Engineer: The target is the bacterial HAD-hydrolase YfnB: MPAIRLVLLDAGGTLTVGVPPREERLRRACEHFGLAPVPDFATAREGLRAVERFFIAAAQEGQMLDRETVREAVQTMLRAMGVFGKLDDPALLWDFVETQYETETLMDGAVETLTVLRRQGYRLAIASNAPPTYTQRLNALGLTDLVDAIFLSDVVGYAKPDPRFFRFILEQMEVVPDETVHVGNSFWHDVIGAQRAGIVPVFFDWREVLPDCPCPRITALAQLPSLLVTLAP

The starting nanobody, numbered sequentially along its chain, is: EVQLVESGGGLVQAGGSLGLSCSASGLTIRYKDMGWYRQAPGKQREFVARIDSRGIPDYADTVKGRFTISRDNAKNTVYLQMNSLKPEDTAVYYCSSQDPYYERYWGQGTLVTVSS

In silico complex, binder last:
Amino acid sequence: MPAIRLVLLDAGGTLTVGVPPREERLRRACEHFGLAPVPDFATAREGLRAVERFFIAAAQEGQMLDRETVREAVQTMLRAMGVFGKLDDPALLWDFVETQYETETLMDGAVETLTVLRRQGYRLAIASNAPPTYTQRLNALGLTDLVDAIFLSDVVGYAKPDPRFFRFILEQMEVVPDETVHVGNSFWHDVIGAQRAGIVPVFFDWREVLPDCPCPRITALAQLPSLLVTLAP
Amino acid sequence: EVQLVESGGGLVQAGGSLGLSCSASGLTIRYKDMGWYRQAPGKQREFVARIDSRGIPDYADTVKGRFTISRDNAKNTVYLQMNSLKPEDTAVYYCSSQDPYYERYWGQGTLVTVSS
């Protein structure tokens, strides 16, 4: 087995995170939609863990994360939090959580981890489902200078989990699947997507919801350099 | 059932203008990012424009200054105003919901033909 040469990393939820955090946005969503009781931060965190477990289970069964799946996931989350109230469309609550952030910031350990990996001789690329203009956000966060390439789905013409997205990257970077790792926080887009292309996935399970993960797993970005050493022959 | 239905396509001479609309049903667009894409014969589908839930637009370089995306959340509709059209703008135009966690919803498309 050849040594790992290329590390692909997702951006949103992996190298970056929305501000305020999803816990606070979920609390604000509950207030906005008139749901009660409004969860405290710890309860919101448990709700987000419940929805993440739901999404992982759906992805493992090969289900797309369509709007009906999201409605079911939100209902599961609300029950886990003990939050009640009338929602015409539960998926609107999730839409609010996902879109009503003010800005993005770097995920803990992102700069340090990329710096360590670069010193260890890995080539680094960002691989994100995003429009071309997302490059401006990545540059503003200083990520453009820390990687060798950036691949955005709307520039490439395919999106995760379509294996053609990853195959394009492999061709451009002149590597083979066995030399490549893809790190991301979405089981459907990042883990299933990488597997479809024969690339070794690394699941970034920072919410710690999948201790029995069937693929390589980290719970903090700082764990990635050590994990990559274990994946090498 | 989620449906995105595009309308307003047609034949137009180069230099002309055309307005497209995308009506959503089974999906409320208020808190979603929405977008327009296009696919010319024999080419991959390409990004044209997006508009976030707050109404802030982004455009492909090839259409900046000529196209304007907008949204009307009360009508659950997204618009694309296309001015100064070129033969290179000939394509099927698709409306899409932009969501990193969902599979994207796509319309059936509306054909725009720009004659020279």

Analyst: Every structure and binding effect here is predicted, not measured.

Engineer: The first candidate is S53F in CDR2, where the serine hydrogen-bonds to target Q100. True or false: it costs some binding.

Analyst: True, predicted binding falls. Phenylalanine rests against target T99 and Q100, but the hydrogen bond goes, as does binder K32's packing on target D95. A small polar residue probably suits this spot better. The starting design remains the current lead.

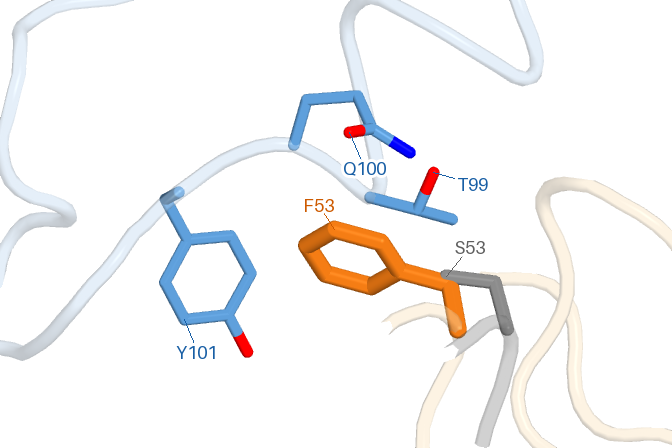
S53F beside target T99, Q100 and Y101, with the old side chain gray, the new one orange and target residues blue. In every panel, a dashed line is a polar contact in that particular model; the discussion ignores those that don't recur across predictions.

Engineer: Next come R54K and R104D. In CDR2, R54 grazes target Y101; in CDR3, R104 forms a salt bridge with target D154. Is this an improvement?

Analyst: Yes, a predicted improvement, and both carry forward. K54 hydrogen-bonds to the backbone of target T99 and Y101, while D104 has no stable contact. Binder Q44 gains a hydrogen bond to the target's V156 backbone, binder Y31 reaches target Q100, and binder Y102 shifts its packing from target R67 to L65. The salt bridge seems dispensable, but neither substitution can be credited alone.

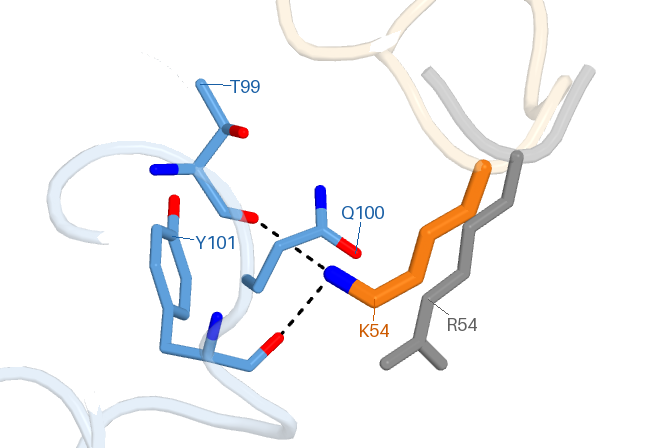
R54K beside target T99, Q100 and Y101.

Engineer: The backbone of CDR3's P100 hydrogen-bonds to target H189. Does P100S improve binding?

Analyst: Yes, in the predictions, making it the current lead. Serine keeps the same bond, so the contacts don't explain the gain. Removing proline's ring may let the loop settle more comfortably.

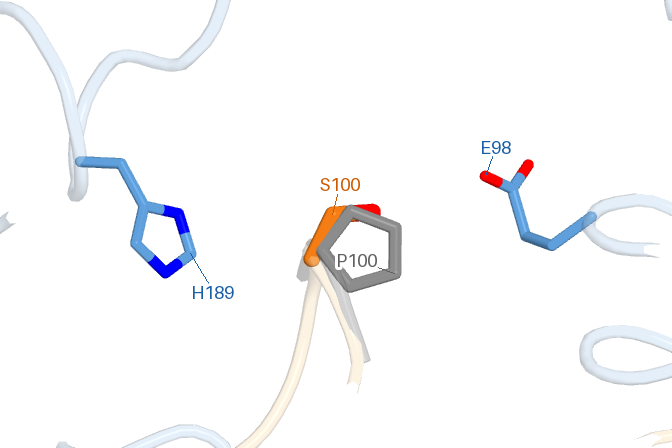
P100S with target E98 and H189.

Engineer: CDR2's Y59 brushes target T133, and CDR3's Y101 lies against target F55, W94 and E98. What happens with Y59W and Y101W?

Analyst: Predicted binding stays about level, so neither is kept. W59 makes no lasting contact, while W101 retains the packing and hydrogen-bonds to target E98. That site apparently accepts another large aromatic ring.

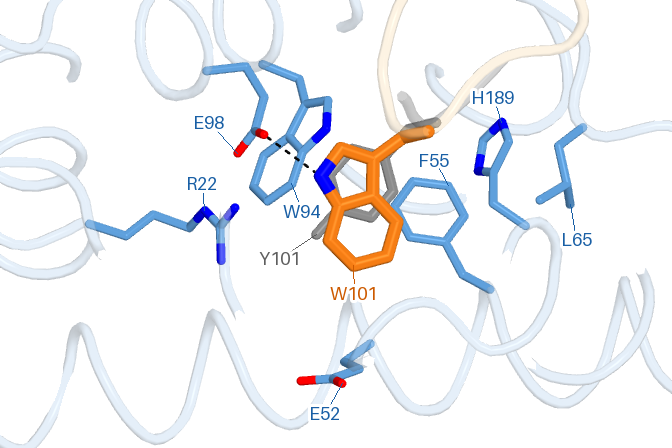
Y101W among target R22, F55, W94 and E98.

Engineer: Should D58L with Y101L be avoided? CDR2's D58 touches and hydrogen-bonds to target T133, and binder Y101 has the packing just described.

Analyst: Yes, predicted binding drops sharply, and no reliable pose emerges. Leucine can supply neither aspartate's hydrogen bond nor tyrosine's flat ring, and either loss could be responsible.

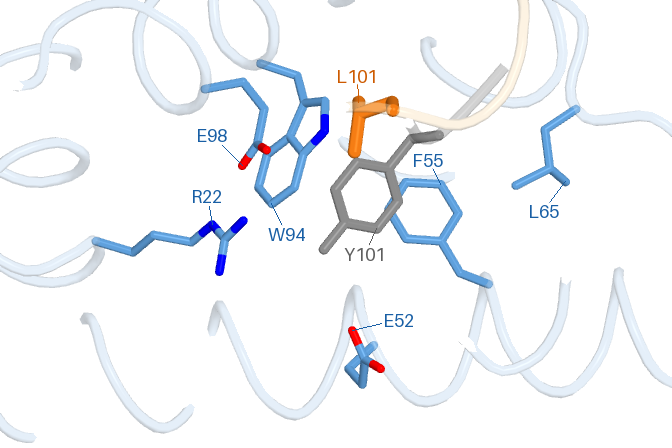
Y101L laid onto the earlier design's pose, near target F55, W94 and E98.

Engineer: In CDR3, D99 sits near target D95, while E103 touches target M64 and pairs backbone to backbone with L65. Gain, loss or no change from D99S and E103M?

Analyst: A predicted gain, and this becomes the current lead. S99 hydrogen-bonds to target E98. M103 keeps the backbone pairing and packs along target M64, L65 and D66. Binder S100 and Y101 gain hydrogen bonds to target E98 and R22 respectively, and binder Y105 meets target R67, whose positive charge is no longer close to binder K32. Less repulsion between acids and broader packing by methionine may both contribute.

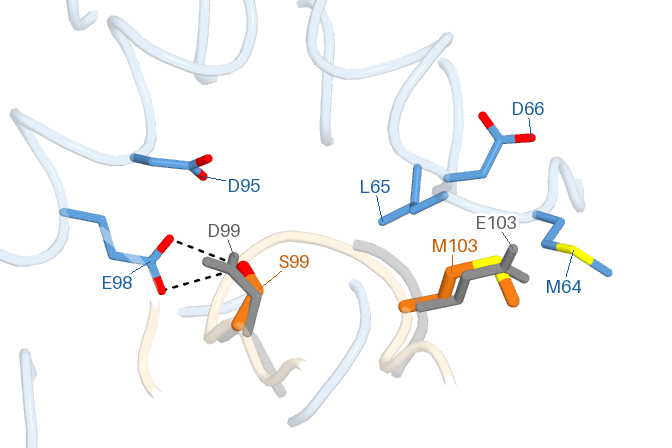
E103M and D99S with target M64, L65, D66, D95 and E98.

Engineer: In CDR2, D52 has no stable contact, and K54 bonds to the backbone of target T99 and Y101. True or false: D52Q with K54M costs binding.

Analyst: False; predicted binding is retained, though the current lead stays. Q52 finds no regular partner, M54 only skims target Q100, and binder M103 loses its packing on target M64 and L65. Lysine's hydrogen bonds therefore seem inessential.

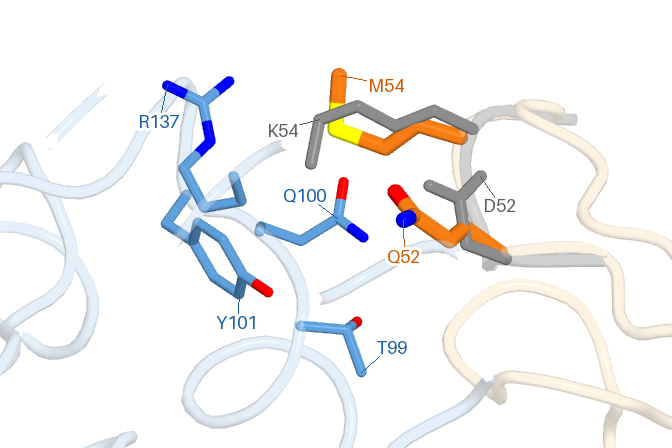
K54M and D52Q near target T99, Q100, Y101 and R137.

Engineer: Now Y31S with Y102T. CDR1's Y31 hydrogen-bonds to target H32, bonds through its backbone to T99, and nestles among F33, L92, D95, F96 and Q100. CDR3's Y102 lies against target L65, D66, R67 and V70, hydrogen-bonding to R67 and D95. Does this candidate beat the current lead?

Analyst: No, it is a large predicted step backward, with no trustworthy pose. Both replacements keep a hydroxyl but probably lack the reach and surface of tyrosine. Their effects can't be separated here.

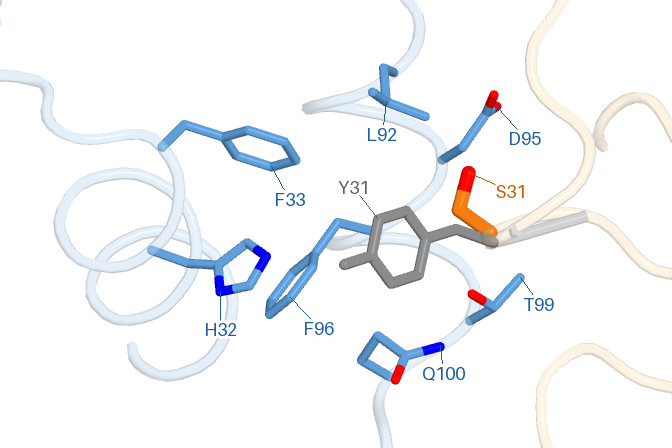
Y31S laid onto the earlier design's pose, among target H32, F33, L92 and F96.

Engineer: Does Y31H alone, replacing that same ring beside target H32, F33 and F96, improve binding?

Analyst: No, computed binding is far worse, and the binder can't be placed confidently. This isolates position 31. Histidine's smaller, more polar ring probably can't both fill the hydrophobic site and reach target H32.

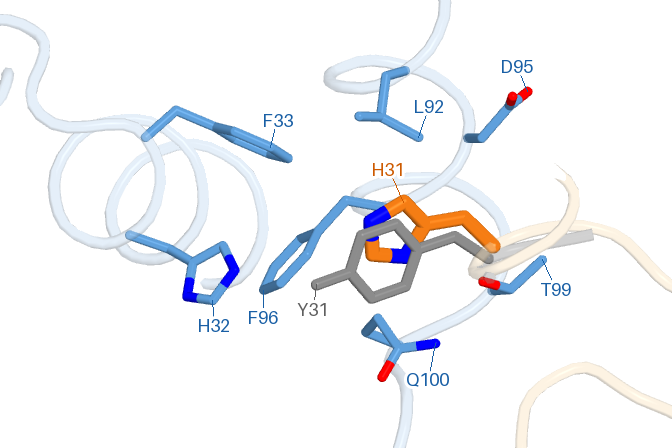
Y31H laid onto the earlier design's pose, among target H32, F33, L92 and F96.

Engineer: Binder S53 bonds to target Q100. Binder Y101 bonds to target R22 and packs against it, F55, W94 and E98. What happens with S53R and Y101R?

Analyst: Predicted binding deteriorates greatly. With no dependable pose, new contacts are unknown, but long, positive side chains may be a poor match for either site.

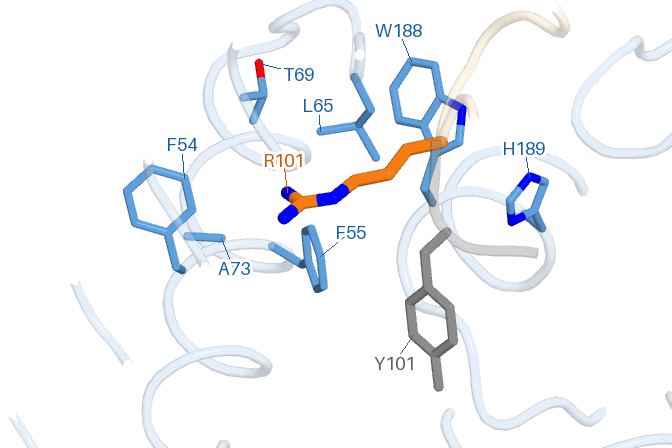
Y101R laid onto the earlier design's pose, with target F54, F55, L65, W188 and H189.

Engineer: Should Y101R by itself, replacing the tyrosine beside target R22, be avoided?

Analyst: Yes, modelled binding drops. Arginine still contacts target F55 and W94 and forms a salt bridge with E52, but repulsion from R22 and the lost ring probably outweigh that. Binder M103 and Y105 also lose packing. The drop is milder than the pair's, suggesting S53R added harm.

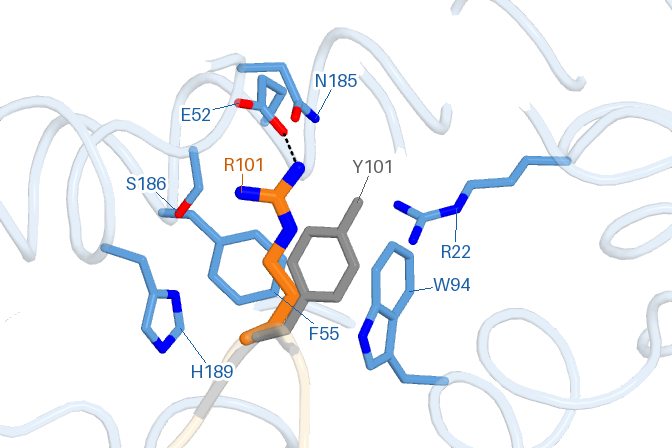
Y101R among target R22, E52, F55 and W94.

Engineer: CDR1's L27 leans on target R67, and binder S99 bonds to target E98. Gain, loss or no change from L27D and S99H?

Analyst: A large predicted loss. D27 forms a salt bridge with target R67 but approaches the acidic D89 and D95. H99 only grazes target R67 and D95, and binder positions 99 and 100 lose hydrogen bonds to target E98. Binder V2 and Y31 lose packing too. Repulsion and lost bonds plausibly overwhelm the new bridge.

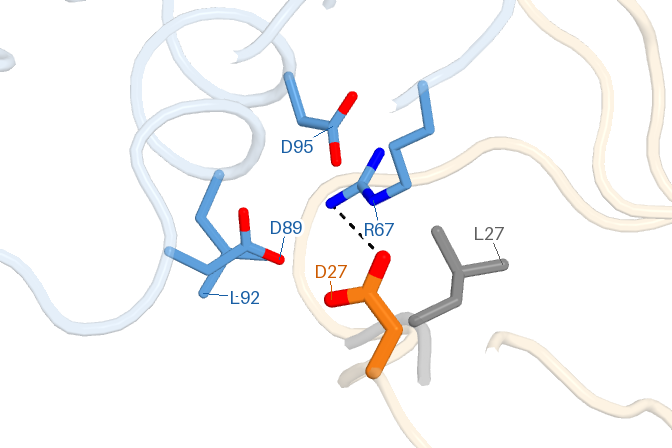
L27D with target R67, D89, L92 and D95.

Engineer: S99N replaces that same serine, and M103E replaces the methionine lying along target M64, L65 and D66. True or false: together they cost binding.

Analyst: True, binding is predicted to weaken. N99 hardly reaches target D95 and H189, and those bonds to E98 disappear again. E103 keeps the backbone pairing but packs only against target M64, while binder Y105 leaves target R67. Either substitution could be responsible.

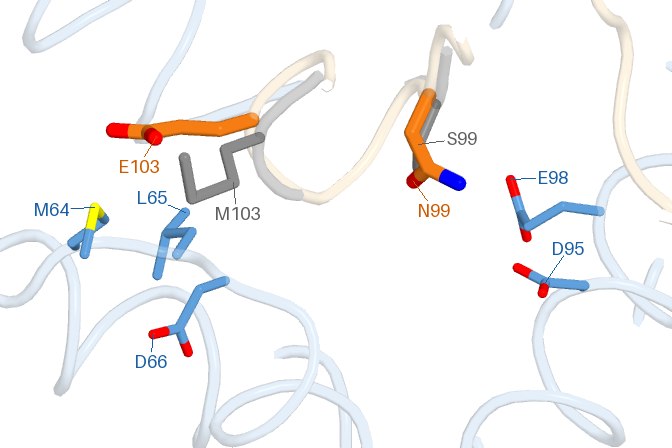
M103E and S99N with target M64, L65, D66, D95 and E98.

Engineer: Y31L with S99E changes the binder's partners for target H32 and E98. Is that an improvement on the current lead?

Analyst: No, a large step backward in predicted binding. L31 preserves much of the packing and the backbone bond but loses target H32 and F33. E99 merely brushes target H189, and binder S100, M103 and Y105 lose contacts. The missing tyrosine and an acid returning near target D95 and E98 may both hurt.

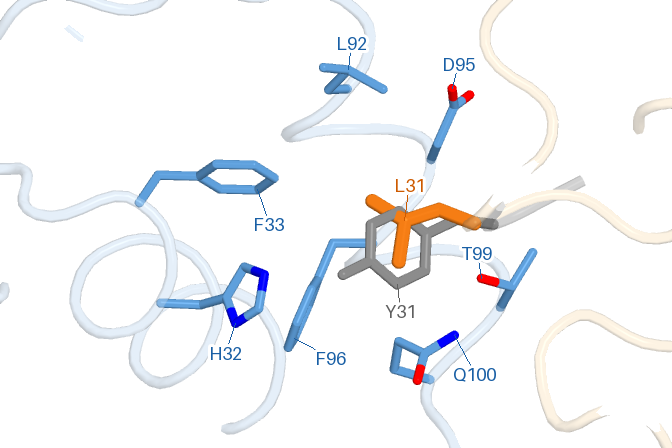
Y31L among target H32, F33, L92, D95 and F96.

Engineer: Which design is best overall?

Analyst: The one carrying R54K, D99S, P100S, E103M and R104D. It is predicted to bind far better than the start, with a confidently modelled interface: EVQLVESGGGLVQAGGSLGLSCSASGLTIRYKDMGWYRQAPGKQREFVARIDSKGIPDYADTVKGRFTISRDNAKNTVYLQMNSLKPEDTAVYYCSSQSSYYMDYWGQGTLVTVSS

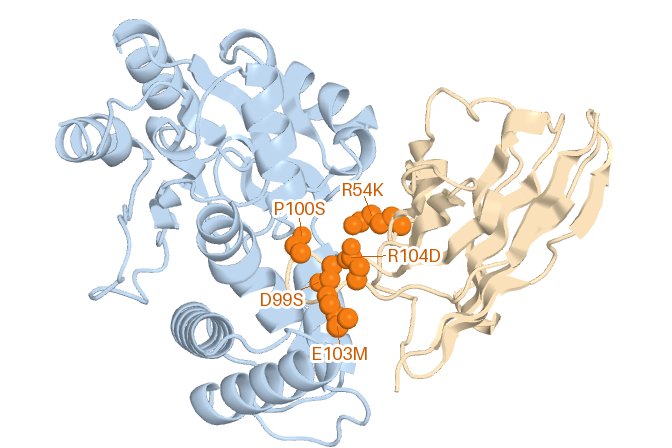
The final complex, with the target pale blue, the binder pale orange and side chains that differ from the start as orange spheres.

Engineer: What does this target want from a binder?

Analyst: The predictions favor aromatic residues that both pack and hydrogen-bond: tyrosine at binder position 31, and tyrosine or tryptophan at 101. Binder Y102 and D58 also make both kinds of contact, though neither is changed alone.

They favor serine at binder positions 53, 99 and 100 and, alongside S99, methionine at 103 against target M64 to D66. Binder positions 52, 54 and 59 appear tolerant, and 104 needs no salt bridge.

They disfavor shrinking binder Y31, adding bulk at 53 and placing arginine at 101. Paired substitutions also caution against an acid at 27 and acidic or larger residues at 99. A new salt bridge is not expected to pay off here when it brings like charges together.